# Shaping an antibody Fv against a DUF3194 protein

The target is a DUF3194 domain-containing protein from Candidatus Thorarchaeota. The site combines a glutamate-rich helix with neighbouring strands that expose backbone groups, acidic side chains and a phenylalanine.

Target sequence: MREMNPILSIGLPELSEEVIEQLTEECEAQVSKFILKKIPEKSIDTLFVSCTLELQDSQLDLDVQLEITQLFDTGHSLEDLLQEATNFGVEWLENQLTEMKNK

Starting Fv: VH: EVQLQESGPSLVKPSQTLSLTCSVTGVSVDTGYWNWIRKFPGNKFEYMGYISSVGYPYYNPSLKSRISFTRDTSKNQFYLKLNSVTTEDTATYYCAIRRRFIWGAGTTVTVSS VL: DVVMTQSPVSLPVSLGDQASISCRSSQSLLHSNGNNYLHWFLQKPGQSPKLLIYKASRRSSGVPDRFSGSGSGTDFTFKISRVEAEDLGVYFCFQDLMAYITFGGGTKLEIK

Here is the predicted structure of the unmutated complex.
């Protein structure tokens, strides 16, 4: 299950490849924690979260891939969960980028 | 700067449990995805799975009944246990960081009577 | 499972030759974000794998520009424009589009 390319529409600070990779790793952890707060941990069999940040034409795009299997049905829509997790990831990144600009 | 090193026995008898350690320096195991991968004779790689930044494992379905991953964040290590080994588990075992493509040098494990 | 088929199995060359290696996947590796999750690495005996090309065509840091990758979807090519002695070893493609990673069978680059 994948959520496509939400576009960050803010002015960007200077971003090296190393900084982008660090933000991506932190974003993955944040999104993973968000998911663990939303669904019962005991129901989770597998959880894979992959974030990708792409900088194109002064626009930073976040892609979130979610693979999850549950041992039993908890009534959660995985499609809705992916959308919520992606929205959270974008908000988190926007805050980080804003803090970097303010130094 | 970032280094991974596999350690454990080089010889294990059939039906025993293989236990391997990956020691990590230069980055915390609290972030990222931490892989186990093995290479069989003949240059055939097999992905065994990972333990994630939040401590959840993913296992190759073909191994799921007999494999487990754990980690110890205070020692900055993560671990592989493979139960009930056979001679077909003879391979070089690698630990790796998934995202940054950083692997250890590997440790060769032979399963033999 | 995504099956990766790599050819040739062995590629004998003379120094200075061009080398070309093919990798085919049983499923498209093109993500809707426009990236192909197909990568190439080199392994020399007794050494850890070293990434050369990622996302089909991007060179990893410190990799000389005689190495290149191309292709999309299910068909990918890795090339060395002028083989040097340090390039000898076994080259692998792999995909990480999903949680489960699969690898090509390898191509041994060796001197004629």
């Amino acid at each position: 299950m994948r959520e496509m390319n939400p576009i960050l529409s803010i002015g960007l600070p200077e971003l090296s490849e190393e900084v982008i990779e660090q933000l991506t790793e932190e974003c993955e952890a944040q999104v993973s924690k968000f998911i663990l707060k939303k669904i019962p941990e005991k129901s989770i069999d597998t959880l894979f979260v992959s974030c990708t940040l792409e900088l194109q034409d002064s626009q930073l795009d976040l892609d979130v891939q979610l693979e999850i299997t549950q041992l039993f049905d908890t009534g959660h829509s995985l499609e809705d969960l992916l959308q919520e997790a992606t929205n959270f990831g974008v908000e988190w990144l926007e805050n980080q980028l804003t803090e970097m600009k303010n130094k | 700067e970032v280094q991974l090193q596999e350690s454990g026995p080089s010889l294990v008898k059939p039906s025993q449990t293989l236990s391997l350690t990956c020691s990590v320096t230069g980055v915390s195991v609290d972030t990222g995805y931490w892989n186990w991968i093995r290479k069989f004779p003949g240059n055939k790689f097999e992905y065994m799975g990972y333990i994630s930044s939040v401590g959840y494992p993913y296992y190759n379905p073909s191994l799921k009944s007999r494999i487990s991953f754990t980690r110890d964040t205070s020692k900055n290590q993560f671990y592989l246990k493979l139960n009930s080994v056979t001679t077909e588990d003879t391979a070089t075992y690698y630990c790796a960081i998934r995202r940054r493509f950083i692997w250890g040098a590997g440790t060769t494990v032979t399963v033999s009577s | 499972d995504v099956v990766m088929t790599q050819s040739p199995v062995s590629l004998p060359v003379s120094l200075g030759d061009q080398a070309s290696i093919s990798c085919r996947s049983s499923q498209s590796l093109l993500h809707s974000n426009g990236n192909n999750y197909l990568h190439w690495f080199l392994q020399k005996p007794g050494q850890s794998p070293k990434l050369l090309i990622y996302k089909a065509s991007r060179r990893s840091s410190g990799v000389p520009d005689r190495f290149s990758g191309s292709g999309s979807g299910t068909d990918f090519t890795f090339k060395i424009s002028r083989v040097e002695a340090e390039d000898l070893g076994v080259y692998f493609c792999f995909q990480d589009l999903m949680a489960y990673i699969t690898f090509g069978g390898g191509t041994k680059l060796e001197i004629k």

Nothing here has been measured for binding: every structure and outcome comes from a computational prediction.

Binder residues are marked HC (heavy chain) or LC (light chain), and unmarked residues belong to the target. Numbering runs sequentially along each chain rather than following an antibody scheme. Each variant is made from, and compared with, the best design so far, called the parent.

## The CDR3 loops and their neighbours

The first variant combines HC R99K with LC L97V and A99S. HC Arg99, in CDR-H3, forms salt bridges with Glu21 and Glu28 and a hydrogen bond to the Cys51 backbone. In CDR-L3, LC Leu97 and LC Ala99 bond through their backbones to Gln65 and Glu67, respectively, and the alanine touches Phe48. Carrying these swaps, the binder is predicted to bind better, and it becomes the parent.

HC Lys99 gives up Glu21, keeps Glu28 and Cys51, and adds contacts with Thr24 and Thr52. LC Val97 retains the backbone bond, LC Ser99 adds a hydrogen bond to Glu67, and CDR-L1 gains contacts from Asp63 to Gln65. The richer polar network may explain the gain, though no single swap can be credited.

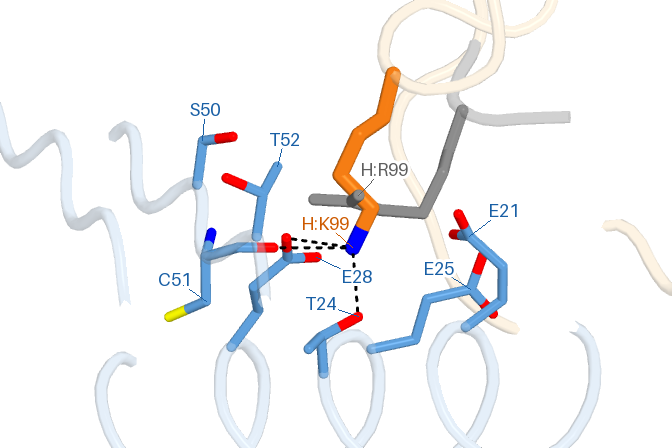
HC R99K beside Glu21, Thr24, Glu28 and Cys51, with the old side chain gray, the new one orange and target residues blue. In every panel, a dashed line is a polar contact in that particular model; the text counts only contacts that most of the models share.

HC Y50D and LC S99H come next. HC Tyr50, in CDR-H2, bonds to the Leu47 backbone and lies against Phe48, while LC Ser99 meets Phe48 and Glu67. Incorporating the pair is expected to reduce affinity. HC Asp50 makes no lasting contact, and LC His99 reaches Thr46 but keeps only the backbone bond to Glu67. A short carboxylate is probably a poor substitute for a ring near this acidic surface.

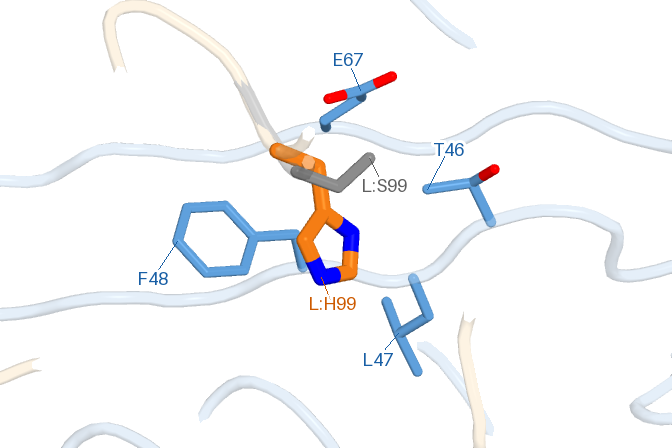
LC S99H with Thr46, Phe48 and Glu67.

Another variant makes LC Y54N, M98K and S99N. LC Tyr54, a framework residue, rests on Glu54, while LC Met98 and LC Ser99 both meet Glu67. Under these swaps, the modelled interaction is essentially unaffected, so the parent stays. LC Asn54 only grazes Glu54, LC Lys98 bonds through its backbone to Gln65, and LC Asn99 lies against Phe48 and Glu67. HC Tyr50 and HC Lys64 lose their bonds to Leu47 and Asp45, perhaps offset by a new bridge from HC Arg100 to Glu21.

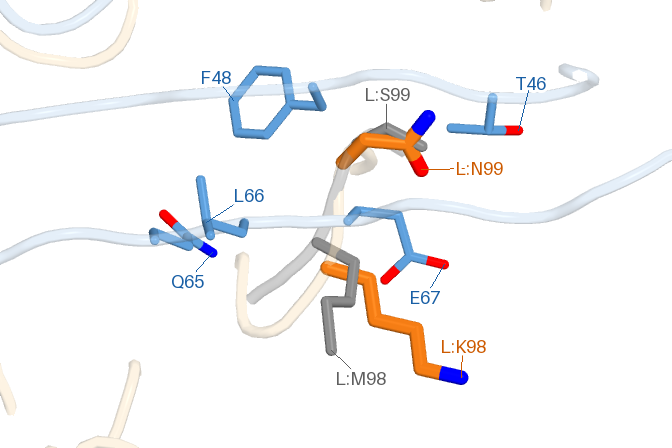
LC S99N and M98K with Phe48, Gln65 and Glu67.

HC R98L and K99T alter adjacent CDR-H3 residues. HC Arg98 lies against Phe48, and HC Lys99 links Glu28 on the helix to Cys51 on a strand. In this variant, the predicted interaction is greatly weakened. No reliable pose emerges, so new contacts cannot be described. Removing two positive charges that face an acidic target is a plausible cause.

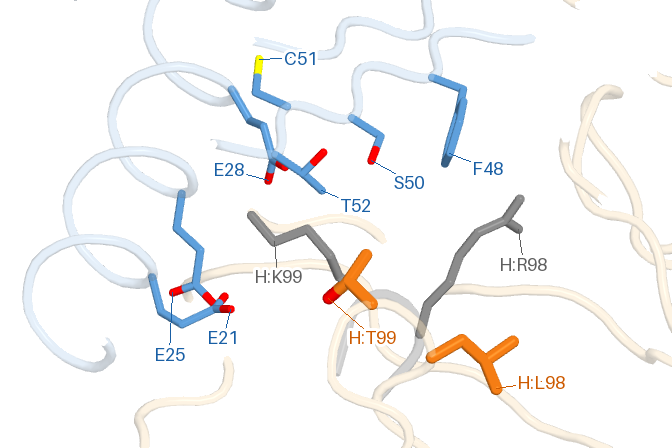
HC K99T and R98L, laid onto the parent's pose, with Glu28, Phe48 and Cys51.

HC R98K is paired with LC R58F, changing the arginine on Phe48 and a CDR-L2 arginine that bridges to Glu54. The computed verdict is a severely impaired binder. HC Lys98 scarcely reaches Phe48, and LC Phe58 finds no stable partner. Lysine keeps the charge but lacks arginine's flat guanidinium group, which can lie against a ring. That difference, the lost bridge or both could be responsible.

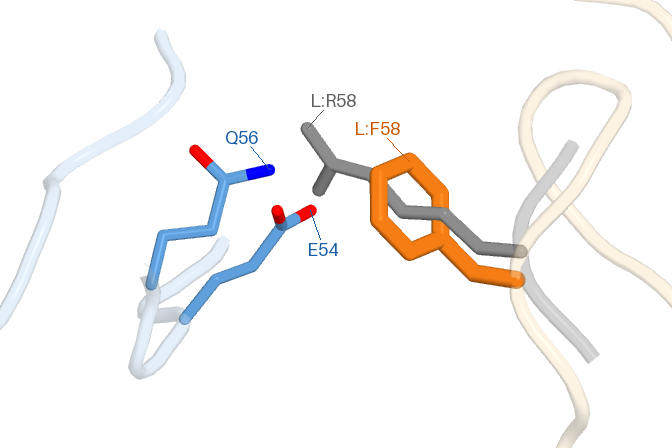
LC R58F with Glu54 and Gln56.

## Along the helix

HC Y56W comes with LC V97L. HC Tyr56, in CDR-H2, bonds to Glu41 and touches Ile44, while LC Val97 holds Gln65 through its backbone. Carrying both swaps, the binder is predicted to bind much like the parent, which is retained. HC Trp56 loses the hydrogen bond but spreads across Leu36, Glu41, Ile44 and Leu47, possibly an even trade. The restored LC Leu97 keeps its bond, as expected of a main-chain contact.

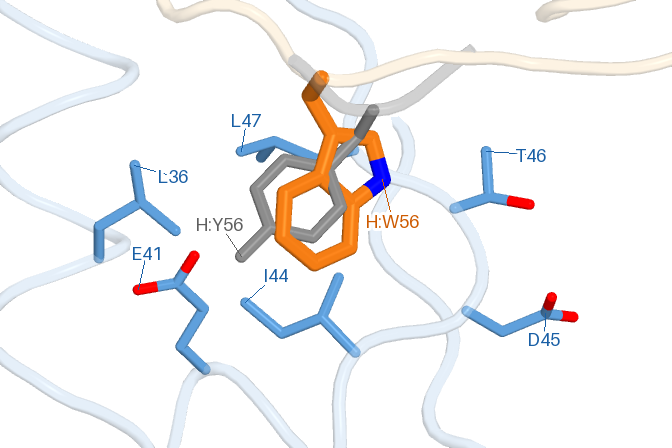
HC Y56W with Leu36, Glu41, Ile44 and Leu47.

The next variant joins HC T31R to LC D96S and S99A. HC Thr31, in CDR-H1, bonds to Glu25, LC Asp96 uses its backbone to hold Gln65, and LC Ser99 meets Phe48 and Glu67. Incorporating these swaps is not expected to alter affinity appreciably, and none is kept. HC Arg31 bridges to Glu26 and both LC positions retain their backbone bonds, but the serine's extra bond to Glu67 disappears, as does a bridge from LC Lys55 to Glu54. Gains and losses may cancel.

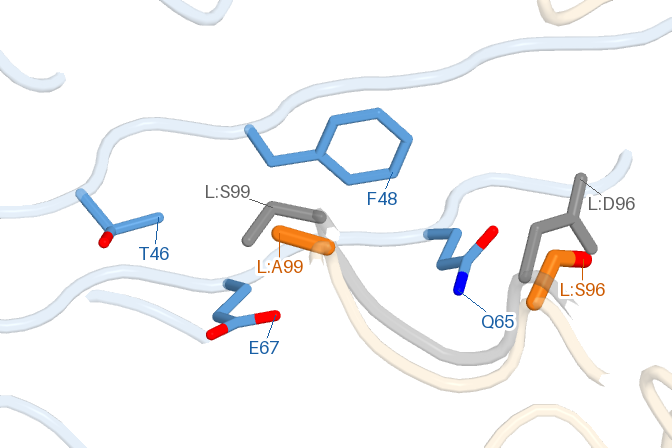
LC S99A and D96S with Phe48, Gln65 and Glu67.

HC T31R is then combined with HC Y56I, replacing the threonine on Glu25 and the tyrosine on Glu41 and Ile44. Under this pair, the predicted interaction is strongly favoured, and the variant becomes the parent.

HC Arg31 lies along Glu25, Glu26 and Ala29 and bridges to Glu26, despite the like charge of nearby Lys33. HC Ile56 settles against Leu36 and Glu41, and the unchanged HC Arg100 gains bridges to Glu18 and Glu25. A compact side chain at HC 56 may let the arginines sit better along the acidic helix. Neither swap is tested alone, however, and HC T31R brings no net gain in its earlier combination.

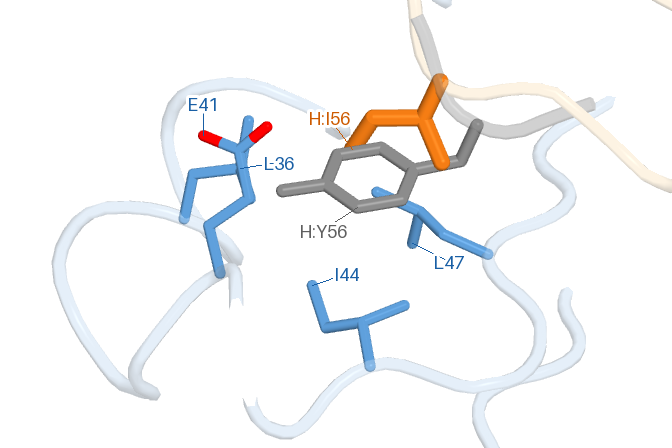
HC Y56I with Leu36, Glu41, Ile44 and Leu47.

HC R31H and Y50L replace the arginine bridging to Glu26 and the tyrosine on Leu47 and Phe48. In this variant, the modelled interaction is sharply weakened. HC His31, shorter and mostly neutral, only brushes Glu25 and Glu26. HC Leu50 still touches Phe48 but has no hydroxyl for the Leu47 backbone. Losing polar anchors on both helix and strand probably accounts for the drop.

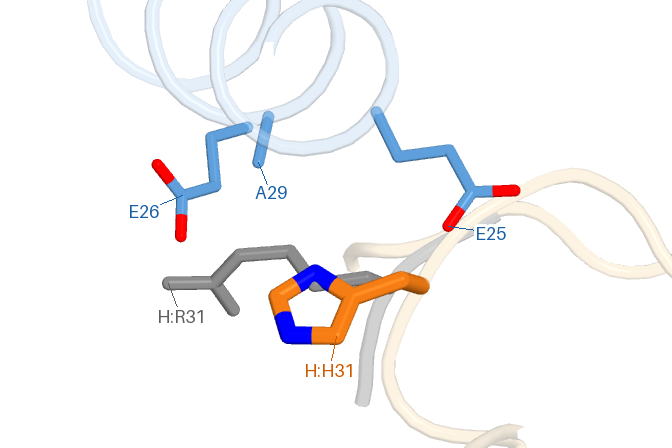
HC R31H with Glu25, Glu26 and Ala29.

## Where helix and strands meet

HC G32L, Y33E and Y50M are made together. HC Gly32 hardly contacts Glu25 and Glu28, whereas HC Tyr33 and HC Tyr50 both lie against Phe48 and bond to the backbone at Val49 and Leu47, respectively. The predicted verdict is a greatly impaired binder. HC Leu32 gains contact with Glu25, but HC Glu33 holds nothing and HC Met50 keeps only Phe48. HC Arg31 shifts its bridge from Glu26 to Glu25. The loss of both tyrosines' backbone bonds is a likely cost.

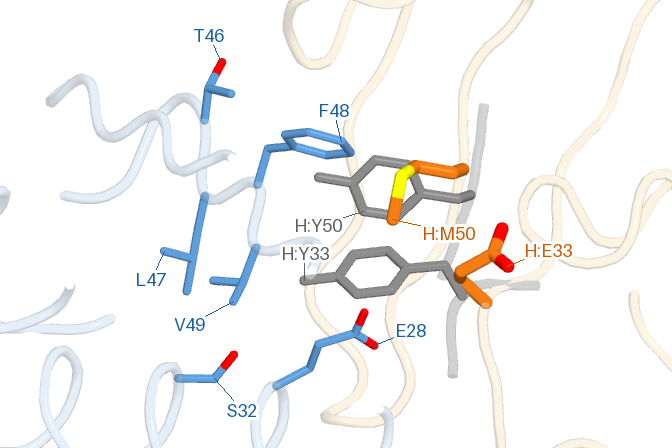
HC Y33E and Y50M with Glu28, Leu47, Phe48 and Val49.

HC V54F accompanies LC N33E. HC Val54, in CDR-H2, sits against Ser32, Lys33 and Leu36, and LC Asn33, in CDR-L1, bonds to the Val64 backbone. Carrying these swaps, the binder is expected to bind worse than the parent. HC Phe54 adds Ala29, but HC Ile56 moves off Leu36 and Glu41, suggesting that the ring displaces its neighbour. LC Glu33 loses the bond to Val64 and only skims Arg2 and Met4.

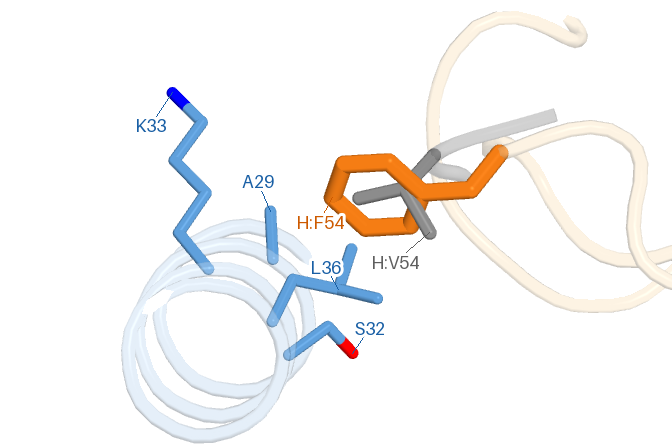
HC V54F with Ala29, Ser32, Lys33 and Leu36.

HC R100K is combined with LC N35I and Y37K. HC Arg100 bridges to Glu18 and Glu25, while in CDR-L1, LC Asn35 bonds to Asp63 and LC Tyr37 rests on Gln65. Incorporating all three is predicted to lower affinity. HC Lys100 still forms bridges, now to Glu21 and Glu25. LC Ile35 touches Glu54 instead of Asp63, and LC Lys37 makes only faint contact with Ser50, so the cost may lie mainly in the light chain.

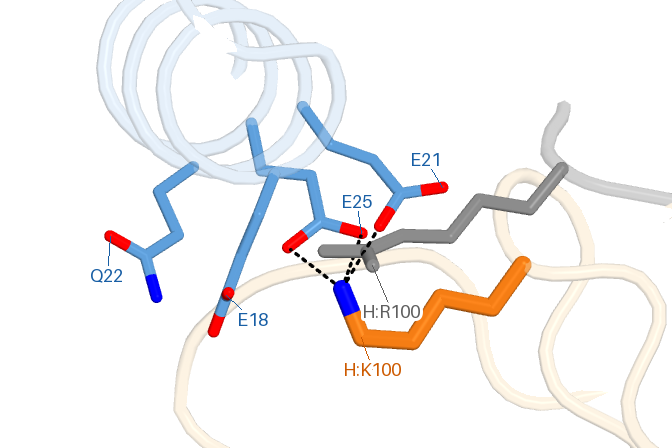
HC R100K with Glu18, Glu21 and Glu25.

HC G32V and Y33T replace the glycine near Glu25 and the tyrosine on Phe48 and Val49. Under these swaps, the computed interaction is disfavoured. HC Val32 touches Glu25, but HC Thr33 has no consistent contact, probably because it is too short to reach the strand. HC Arg31 also loses its packing along the helix.

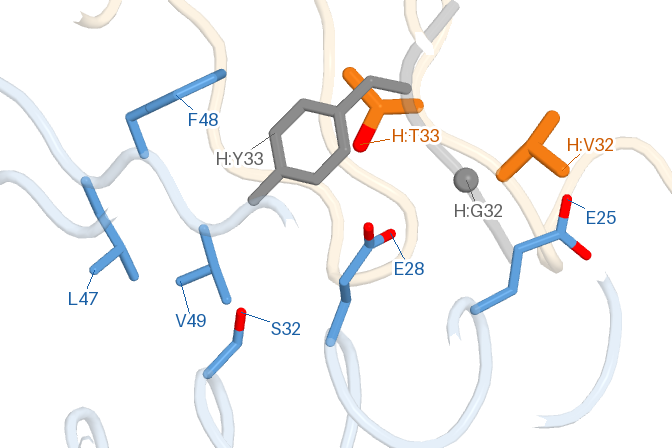
HC Y33T and G32V with Glu25, Glu28, Phe48 and Val49.

HC Y33D and R100I change that same tyrosine and the arginine bridging to Glu18 and Glu25. In this variant, the predicted interaction is weakened substantially. HC Asp33 is only marginally in contact with Glu28 and Val49, and HC Ile100 engages nothing steadily. Beyond the lost contacts, both swaps make the binder more negative, which should suit this acidic helix poorly.

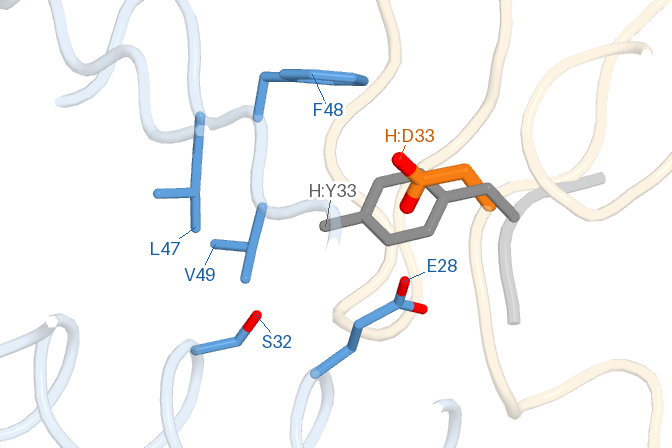
HC Y33D with Glu28, Phe48 and Val49.

HC Y33L, V54L and R98H alter the tyrosine on Phe48 and Val49, the valine beside Leu36 and the arginine on Phe48. The modelled verdict is a markedly impaired binder. HC Leu33 and HC His98 both still touch Phe48, but the Val49 bond is gone, and HC Leu54 leaves the helix to graze Leu47. Contact with Phe48 alone appears insufficient.

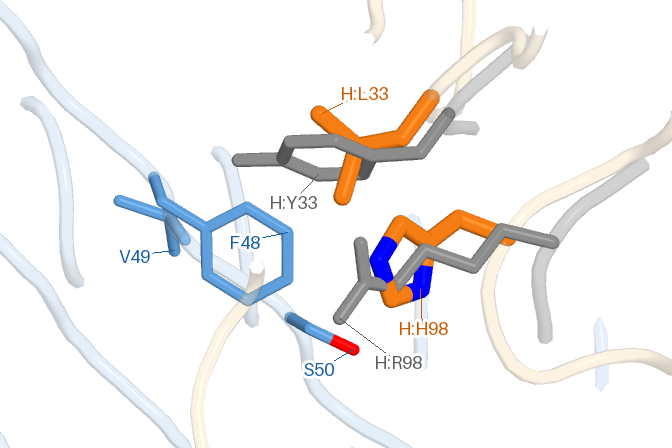
HC Y33L and R98H with Phe48, Val49 and Ser50, with the parent laid onto the variant's pose.

## The strand backbone and its surroundings

HC Y33K comes with LC S32Q and D96L. HC Tyr33 holds Phe48 and Val49, LC Ser32 has no regular partner, and LC Asp96 bonds through its backbone to Gln65. Carrying these swaps, the binder is predicted to bind far worse. HC Lys33 keeps Phe48 and the Val49 bond and even bridges to Glu28, so its contacts do not explain the result. LC Gln32 remains unengaged. LC Leu96 loses Gln65 and HC Arg31 loses some helix packing, either of which may contribute.

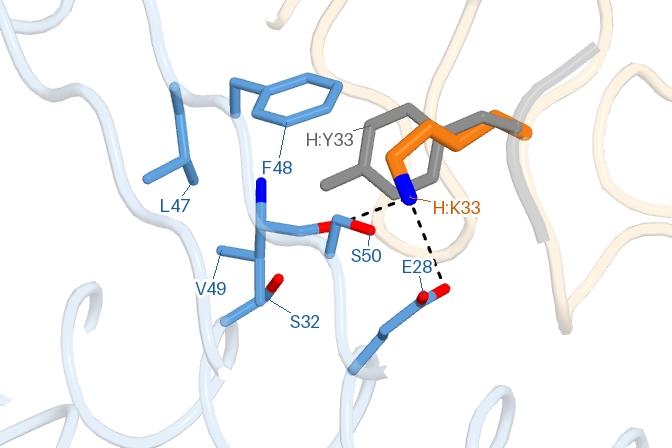
HC Y33K with Glu28, Phe48 and Val49.

HC Y50N and LC Y54I remove two tyrosines that each pack and hydrogen-bond, the first at Leu47 and Phe48, the second at Glu54. Incorporating both is expected to reduce affinity greatly. Neither replacement keeps a stable contact. Since an earlier variant tolerates asparagine at LC 54, suspicion falls more on HC Asn50, which is polar but probably too short to bond to the strand.

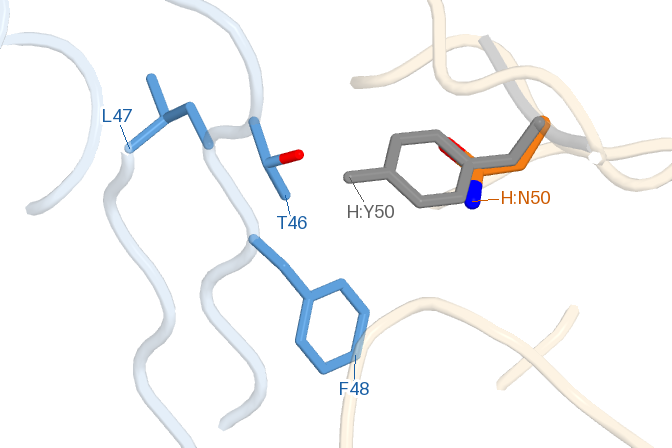
HC Y50N with Thr46, Leu47 and Phe48.

HC G32Q and I56F replace the glycine near Glu25 and the isoleucine on Leu36 and Glu41. Under this pair, the predicted interaction is disfavoured. HC Gln32 bonds to Glu25, HC Phe56 moves to Ile44 and Leu47, and HC Arg31 loses its packing on the helix. Every replacement of HC Gly32 coincides with some such loss, which hints at crowding, although variants that keep the glycine can show it too.

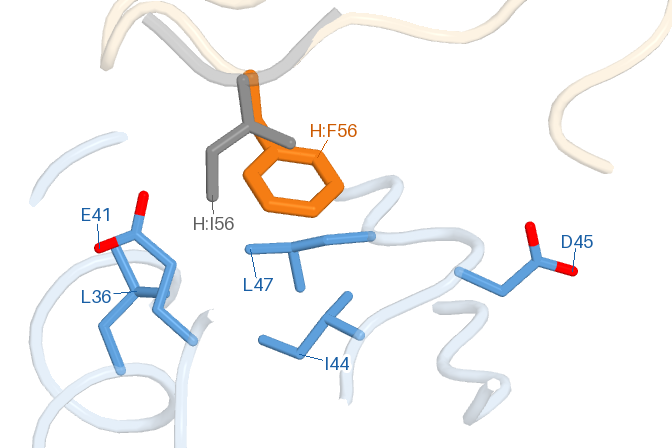
HC I56F with Leu36, Glu41, Ile44 and Leu47.

## What the target asks of a binder

The best design overall carries HC T31R, Y56I and R99K with LC L97V and A99S. It is predicted to bind far better than the starting Fv, and its interface is modelled with confidence.

Final Fv: VH: EVQLQESGPSLVKPSQTLSLTCSVTGVSVDRGYWNWIRKFPGNKFEYMGYISSVGIPYYNPSLKSRISFTRDTSKNQFYLKLNSVTTEDTATYYCAIRKRFIWGAGTTVTVSS VL: DVVMTQSPVSLPVSLGDQASISCRSSQSLLHSNGNNYLHWFLQKPGQSPKLLIYKASRRSSGVPDRFSGSGSGTDFTFKISRVEAEDLGVYFCFQDVMSYITFGGGTKLEIK

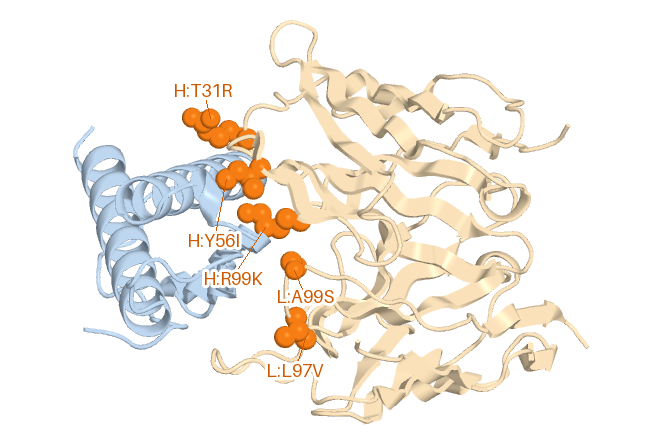
The whole final complex, with the target pale blue, the binder pale orange and side chains that differ from the start as orange spheres.

Because swaps always come in groups, preferences at single positions remain inferences. Along the acidic helix, the predictions favour long, positive side chains: HC Arg31 for Glu26, HC Lys99 for Glu28, and HC Arg100 for Glu18 and Glu25. Near Leu36, they favour compact hydrophobic residues, HC Val54 and HC Ile56.

Around Phe48, they favour HC Arg98 together with HC Tyr33 and HC Tyr50, which combine packing with hydrogen bonds to the strand backbone. Every variant that replaces one of these three has lower predicted affinity.

For the light chain, the favoured design offers LC Arg58 to Glu54, LC Lys55 and LC Asn35 to Asp63, and LC Asn33 to the Val64 backbone. CDR-L3 holds Gln65 and Glu67 largely through its main chain and tolerates several side-chain changes.

The predictions argue against adding acidic residues at the interface, stripping positive charge from CDR-H3, replacing the two HC tyrosines on Phe48, and adding bulk at HC 32 or HC 54.